Engineer: The site on this ArsR-type helix-turn-helix protein from Pseudomonadota is mostly helical, with hydrophobic side chains set among charged ones. A nanobody has to cover the greasy parts without leaving charges or backbone groups buried and unpaired.

The target is: MNTSDALLILSALGHPTRLDAFRLLIRHEPDGLSTGELVDASGLTQSTFSTHLAVMVKAGLVLSEKRGRQQIQRANLDALRGLMIYLAKDCCQGRAELCEPLLAELTCC

The starting nanobody is: DVQLVESGGGLVQPGGSLRLSCAASGFTFLISAMGWFRQAPGKEREFIGAIAAIEGKTFYAISEKGRFTISRDNSKNTLYLQMNSLRPEDTAVYYCAKVKISGSPDNITVDYWGQGTLVTVSS

Here is the predicted structure of the unmutated complex.
Amino acid sequence: MNTSDALLILSALGHPTRLDAFRLLIRHEPDGLSTGELVDASGLTQSTFSTHLAVMVKAGLVLSEKRGRQQIQRANLDALRGLMIYLAKDCCQGRAELCEPLLAELTCC
Amino acid sequence: DVQLVESGGGLVQPGGSLRLSCAASGFTFLISAMGWFRQAPGKEREFIGAIAAIEGKTFYAISEKGRFTISRDNSKNTLYLQMNSLRPEDTAVYYCAKVKISGSPDNITVDYWGQGTLVTVSS
């Protein structure tokens, strides 16, 4: 993962609608949710939510798959993992003692 | 089977407060928008407000004037309505509902209704 990829993901998550939608998709892995289910969950119009979804898909946070007339959206856990590694490596390069508490917290799941 | 069971209704004095609860089952509460409605005697059922699943974004009827607050607890599959500064004209049967919201309080459709709980505001 390079800096440009990391910035796209961070920018996409930097909105309350997109952040919460992404977290909802994580909780529904591996099945995902349809676009209609996400629109309904958001309380937004389809056009407004689709704009948010497009930002997340372009950033690589969300994987879209057509199934007939429905689009199924899934969280891209590889993108999430890549971002977490990208951020952690920056922390650890200079000060290992700063990273140790963070890494300990990540094992609770 | 979808079930929406309201509780917390009763008699309250003018100026008082009351918290209604709605226990939900038979559908995926975590991804569902939810709403509150009321029906005063001899009147049509009136929208109070709704809350989306994503972000917990709230939508209130224009006439609400900020006295009512909708919240949800996804871990308990429960919807809440906090009512403050109650007035005799708030006397109604209050209904929990599973709804669809489309960007504004004017675009609410109801998928399922609760049974209702009576709130009486009287001296």
């Amino acid at each position: 993962m390079n800096t440009s990829d990391a910035l796209l993901i961070l920018s996409a998550l930097g909105h309350p609608t997109r952040l919460d939608a992404f977290r909802l998709l994580i909780r529904h892995e591996p099945d995902g949710l349809s676009t209609g289910e996400l629109v309904d969950a958001s309380g937004l119009t389809q056009s407004t939510f689709s704009t948010h979804l497009a930002v997340m898909v372009k950033a690589g946070l969300v994987l879209s798959e057509k199934r007939g007339r429905q689009q199924i959206q899934r969280a891209n856990l590889d993108a999430l993992r890549g971002l977490m590694i990208y951020l952690a490596k920056d922390c650890c390069q200079g000060r290992a003692e700063l990273c140790e508490p963070l890494l300990a917290e990540l094992t609770c799941c | 089977d979808v079930q929406l069971v309201e509780s917390g209704g009763g008699l309250v004095q003018p100026g008082g407060s009351l918290r209604l609860s709605c226990a939900a089952s038979g559908f995926t509460f975590l991804i569902s928008a939810m709403g509150w409605f009321r029906q005063a005697p001899g009147k049509e059922r009136e929208f109070i407000g709704a809350i989306a699943a994503i972000e917990g974004k709230t939508f209130y009827a224009i006439s609400e004037k900020g006295r009512f607050t909708i919240s949800r607890d996804n871990s308990k599959n429960t919807l809440y309505l906090q009512m403050n500064s109650l007035r005799p004209e708030d006397t109604a049967v209050y209904y929990c509902a599973k709804v669809k919201i489309s960007g504004s309080p004017d675009n609410i459709t109801v998928d399922y209704w609760g049974q209702g709980t009576l709130v009486t505001v009287s001296s």

How do they meet?

Analyst: Binder CDR1 lies against target Leu24, while CDR2 and CDR3 form backbone hydrogen bonds with target Ala41 and Gly43, respectively. Numbering is sequential along each chain, without an antibody scheme. Every structure and binding effect here is computed rather than measured.

Engineer: What do Leu30Ile and Ile54Val do together?

Analyst: In CDR1, Leu30 touches target Leu24 and Arg27. In CDR2, Ile54 sits against target Thr17, Ala21, Leu24, Ala41 and Ser42. Predicted affinity falls sharply, and no reliable pose emerges. Both changes preserve hydrophobicity, so shape may matter, though neither can be blamed alone.

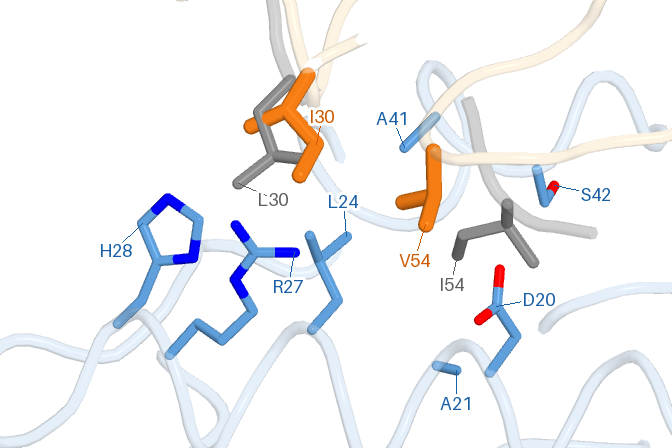
Leu30Ile and Ile54Val are overlaid on the parent pose, with old side chains gray, new ones orange, and target residues, including Leu24, Arg27 and Ala41, blue. Here and below, any dashes link polar atoms that lie close in one sampled model; the text follows the consensus of the predictions, so the two can differ.

Engineer: And Ser102Arg in CDR3?

Analyst: Ser102 only grazes target Gly43, Leu44 and Thr45. The change is predicted to strengthen binding, and this mutant becomes the parent sequence. Arginine reaches target Val39 and forms a salt bridge with Asp40, which probably explains the gain. Binder Glu55 also gains a hydrogen bond to the backbone of target Thr17.

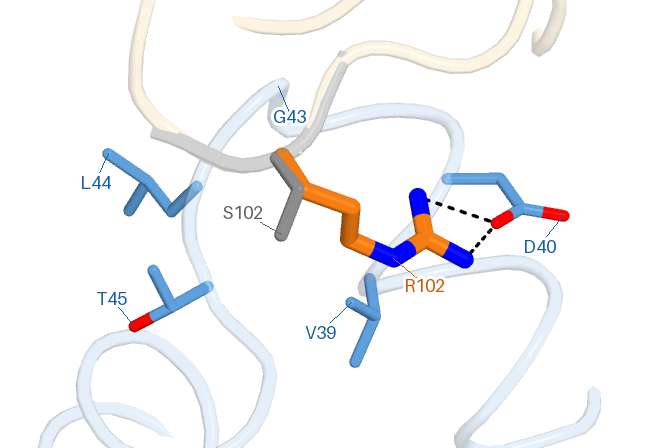
Ser102Arg is shown with target Val39, Asp40 and Gly43.

Engineer: How about Ile31Leu with Glu55Leu?

Analyst: Ile31, in CDR1, contacts target Leu24, Leu33 and Glu37. Glu55, in CDR2, rests on target Pro16 and Thr17, hydrogen-bonds to Thr17, and uses its backbone to bond with Asp20. Predicted binding is greatly reduced, and the pose is uncertain. Leucine's side chain cannot hydrogen-bond, which may matter at position 55.

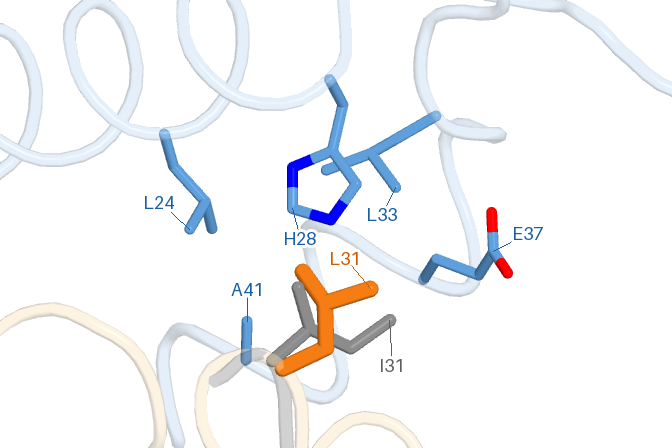
Ile31Leu is overlaid on the parent pose near target Leu24, Leu33 and Glu37.

Engineer: What about polar residues there, Ile31Gln and Glu55Thr?

Analyst: These replace the same contacts, around target Leu24 and Thr17. The pair is predicted to be very harmful, with no dependable pose. Glutamine may suit the leucine patch poorly, and threonine may lack glutamate's reach.

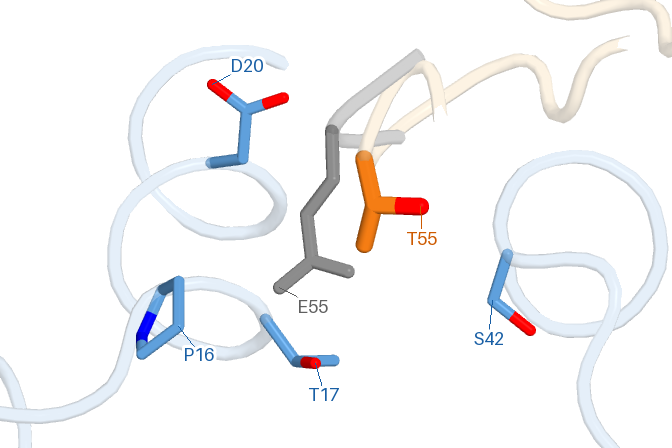
Glu55Thr is overlaid on the parent pose near target Pro16, Thr17 and Asp20.

Engineer: And Ile31Thr with Glu55Asn?

Analyst: Again the old residues cover the target's leucines and Thr17. Predicted affinity drops steeply, and the binder cannot be placed with confidence. The smaller side chains might loosen either contact.

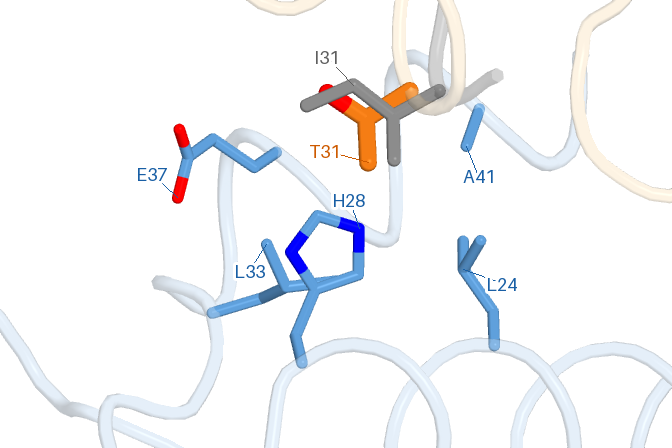
Ile31Thr is shown with target Leu24, Leu33 and Glu37.

Engineer: What does Glu55Trp do alone?

Analyst: It removes the carboxylate beside target Thr17 and is predicted to weaken binding greatly. No convincing pose remains. Lost hydrogen bonds, the ring's bulk or both could be responsible.

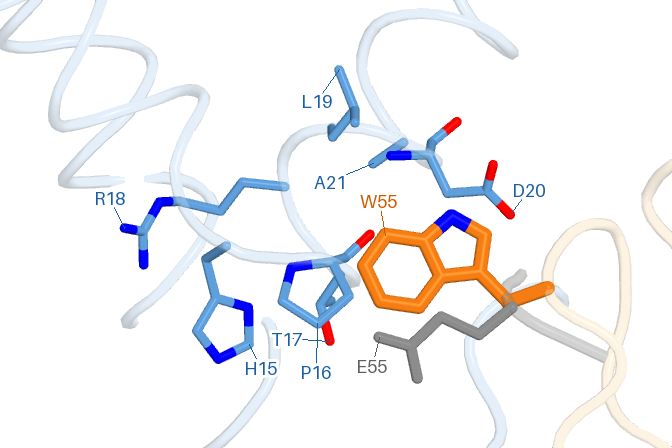
Glu55Trp is overlaid on the parent pose near target Pro16, Thr17 and Asp20.

Engineer: How does Ala33Lys with Glu55Ile fare?

Analyst: Ala33, in CDR1, just brushes target Asp40, while Glu55 bonds to target Thr17. Predicted binding is much reduced, with the pose unresolved. Lysine may lack room despite the nearby acid, or losing glutamate may be enough.

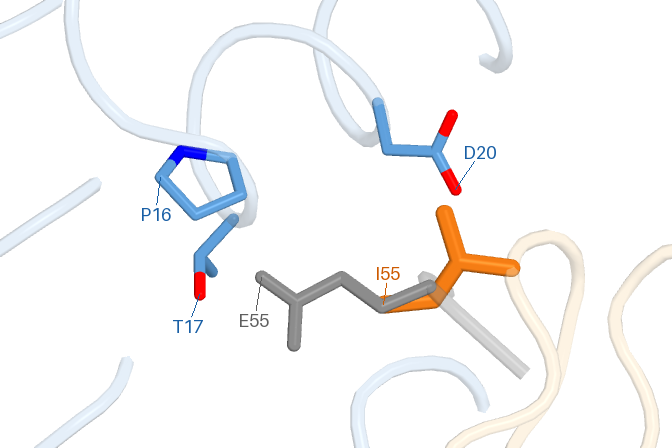
Glu55Ile is overlaid on the parent pose beside target Pro16, Thr17 and Asp20.

Engineer: What about Ile31Ser with Phe59Lys?

Analyst: Ile31 covers the target's leucines, and Phe59, in CDR2, skims target Gly43. This mutant is predicted to weaken binding severely and has no trustworthy pose. Serine offers little hydrophobic surface, but its effect cannot be separated from lysine's.

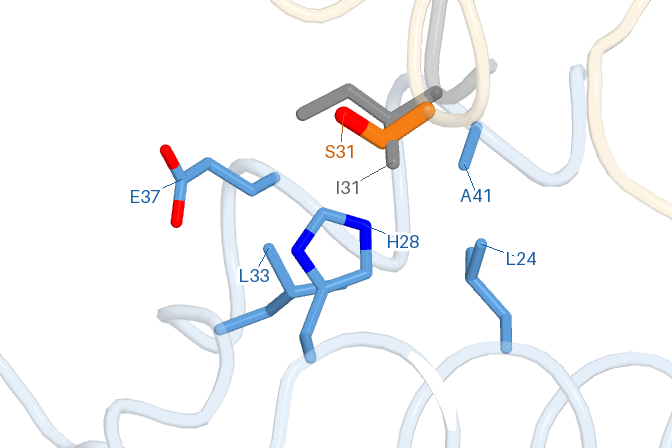
Ile31Ser is shown with target Leu24, Leu33 and Glu37.

Engineer: And Lys57Gln in CDR2?

Analyst: Lys57 makes only marginal contact with target Leu44. Predicted affinity falls a long way. Glutamine's contact is just as marginal, but binder Glu55 loses its packing on target Thr17 and its bond to that residue's backbone. The effect may be indirect, since the local contacts do not explain it.

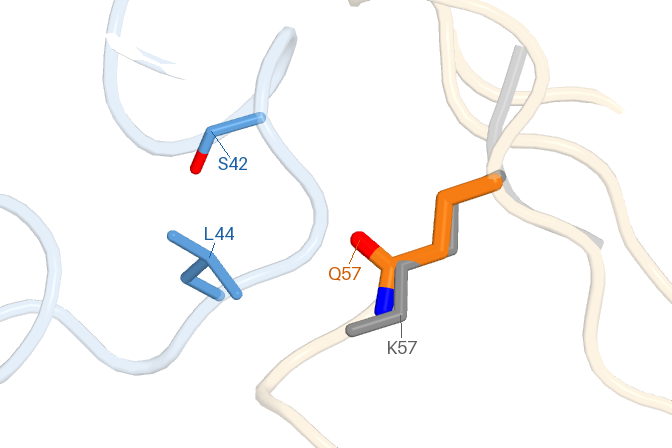
Lys57Gln is shown with target Ser42 and Leu44.

Engineer: What does Ile54Val do by itself?

Analyst: Ile54 nestles among target Thr17, Ala21, Leu24, Ala41 and Ser42, with a backbone hydrogen bond to Ala41. The change is predicted to be very harmful, leaving no reliable pose. Valine is only one carbon smaller, which suggests that this space needs close filling.

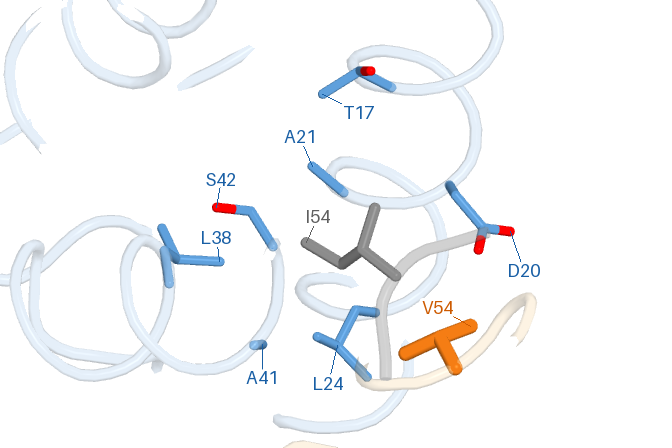
Ile54Val is overlaid on the parent pose among target Ala21, Leu24 and Ala41.

Engineer: How about Glu55Leu with Arg102Ser?

Analyst: Glu55 bonds to target Thr17, and Arg102 pairs with target Asp40. Predicted binding is sharply reduced, and the pose is unsettled. Losing polar anchors in both loops is a plausible cause.

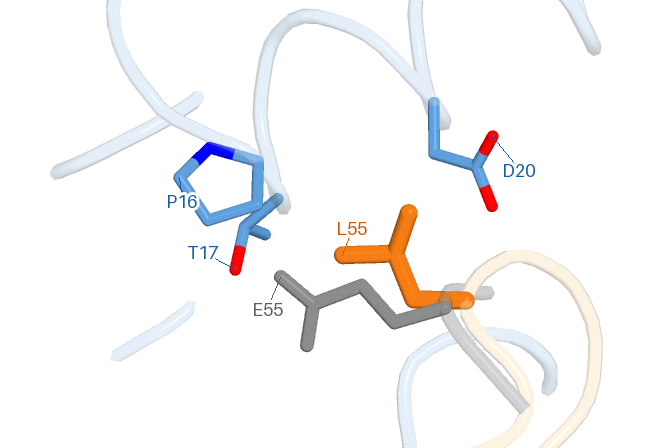
Glu55Leu is overlaid on the parent pose near target Pro16, Thr17 and Asp20.

Engineer: And Leu30Ile alone?

Analyst: In the parent sequence, Leu30 leans on target Leu24. Predicted binding is essentially unchanged, and leucine stays. Isoleucine only brushes target Leu24, Arg27 and His28, so close packing seems less important here than at binder position 54.

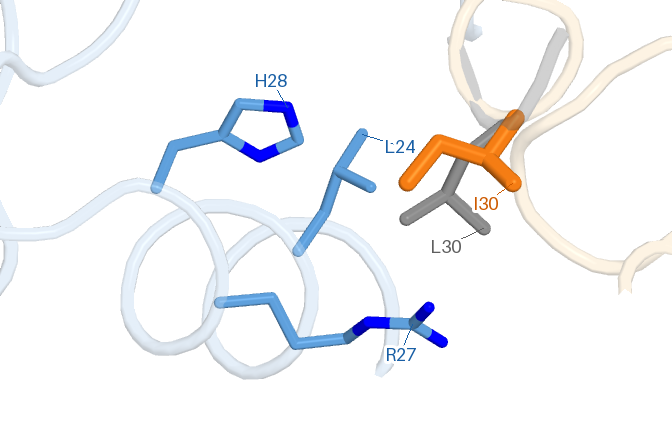
Leu30Ile is shown with target Leu24, Arg27 and His28.

Engineer: What happens with Glu55Gly and Arg102Asp?

Analyst: The old side chains engage target Pro16 and Thr17, and Val39 and Asp40, respectively. Predicted affinity falls heavily. Glycine keeps only the backbone bond to target Asp20, and aspartate hardly reaches the target's Gly43 loop. Binder Ile31, Ile54 and Lys100 also lose contacts. Repulsion from target Asp40 may compound the missing bonds.

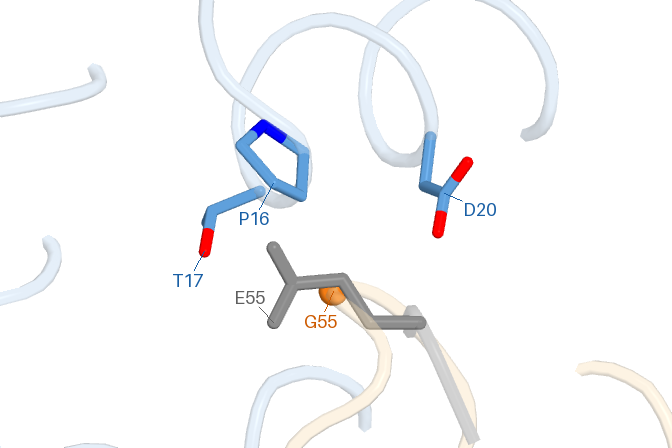
Glu55Gly is shown with target Pro16, Thr17 and Asp20.

Engineer: And Ile31Val with Lys57Trp?

Analyst: Ile31 meets target Leu24, Leu33 and Glu37, while Lys57 grazes target Leu44. Together the changes are predicted to weaken binding greatly, with no clear pose. Given Lys57Gln, losing lysine could suffice, though valine may contribute.

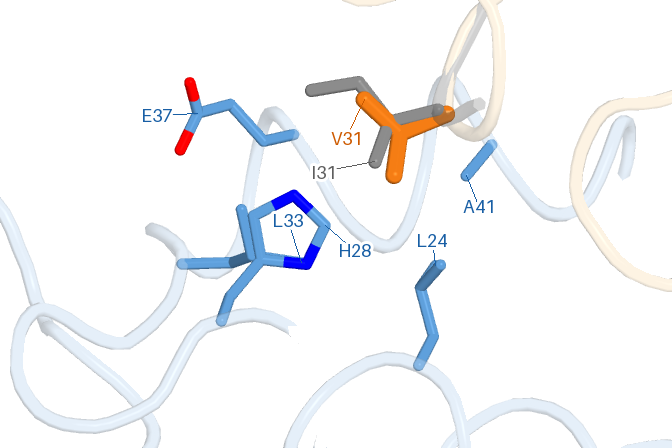
Ile31Val is overlaid on the parent pose near target Leu24, Leu33 and Glu37.

Engineer: What about Ile31Pro with Ile108Val?

Analyst: Ile31 has those same contacts, and Ile108, in CDR3, has no lasting contact with the target. Predicted binding is improved, so both changes enter the parent sequence. Proline rests on target Leu24 and His28, binder Phe59 settles against target Gly43, and Val108 remains without a steady partner. Either change might adjust loop shape, but neither is isolated.

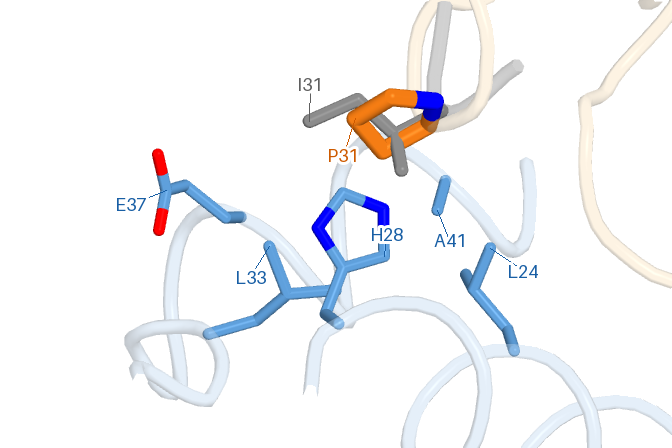
Ile31Pro is shown with target Leu24, His28 and Leu33.

Engineer: How does Leu30Glu with Pro31Ile fare?

Analyst: Leu30 now touches target Leu24 and Arg27, and Pro31 touches target Leu24 and His28. Predicted affinity rises, making this mutant the parent sequence. Glu30 keeps the Leu24 contact and forms a salt bridge with Arg27. Ile31 spans target Leu24, His28, Leu33 and Glu37, and binder Ile54 adds contact with target Asp20. Charge pairing and broader packing may both help.

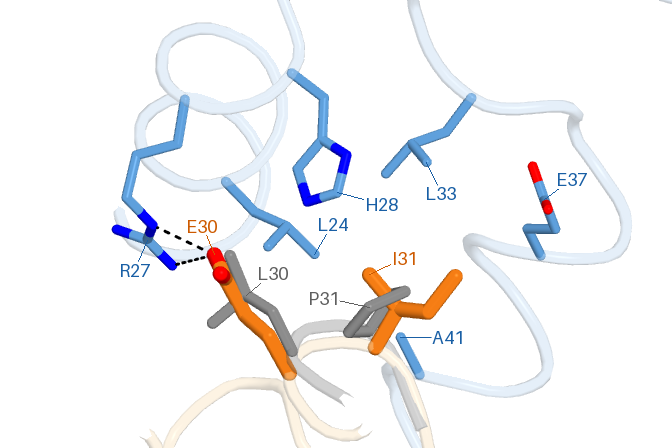
Leu30Glu and Pro31Ile are shown with target Leu24, Arg27, His28 and Leu33.

Engineer: And Arg102Trp?

Analyst: Arg102 lies against target Val39 and pairs with Asp40. The change is predicted to be harmful, so arginine stays. Tryptophan only skims target Asp40 and the neighbouring loop, suggesting that bulk cannot replace the salt bridge.

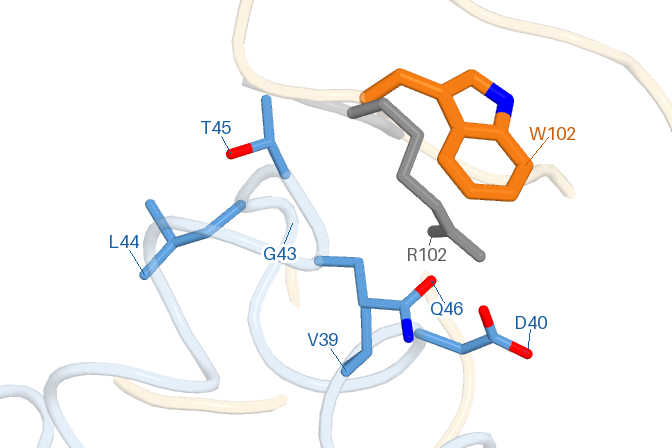
Arg102Trp is shown with target Val39, Asp40 and Gly43.

Engineer: Which design comes out best overall?

Analyst: The one carrying Leu30Glu, Ser102Arg and Ile108Val, whose predicted binding is greatly improved over the start, with a confidently modelled interface.

Its sequence is: DVQLVESGGGLVQPGGSLRLSCAASGFTFEISAMGWFRQAPGKEREFIGAIAAIEGKTFYAISEKGRFTISRDNSKNTLYLQMNSLRPEDTAVYYCAKVKIRGSPDNVTVDYWGQGTLVTVSS

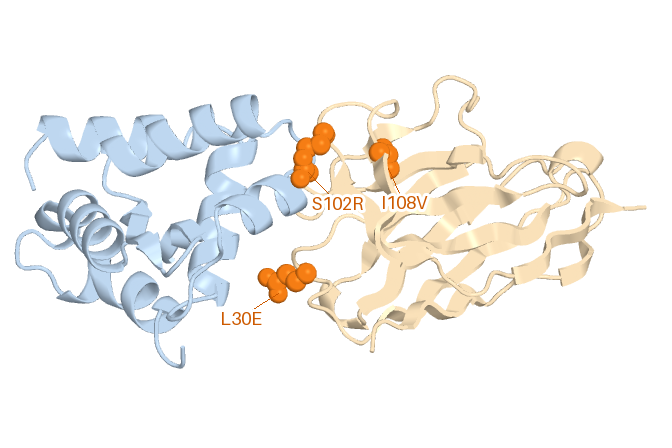
The whole complex shows the target in pale blue and the binder in pale orange, with Leu30Glu, Ser102Arg and Ile108Val as orange spheres.

Engineer: So what does this target want from a binder?

Analyst: The predictions favor a hydrophobic centre flanked by polar partners. Binder Ile54 fills the space between target Ala21, Leu24 and Ala41, while binder Ile31 covers the adjacent leucine patch, where proline also appears tolerated. Binder Ala53, Ile54 and Gly103 pair their backbones with target Ala41 and Gly43. Around these, the favored residues are Glu30 facing target Arg27, Glu55 facing target Thr17, and Arg102 facing target Asp40.

The predictions argue against shortening binder Ile54, giving up Arg102's positive charge, or replacing Lys57 just because it makes little contact. Every mutant lacking Glu55 also has much lower predicted affinity, as does every one with a polar residue at 31, although most of that evidence comes from paired changes.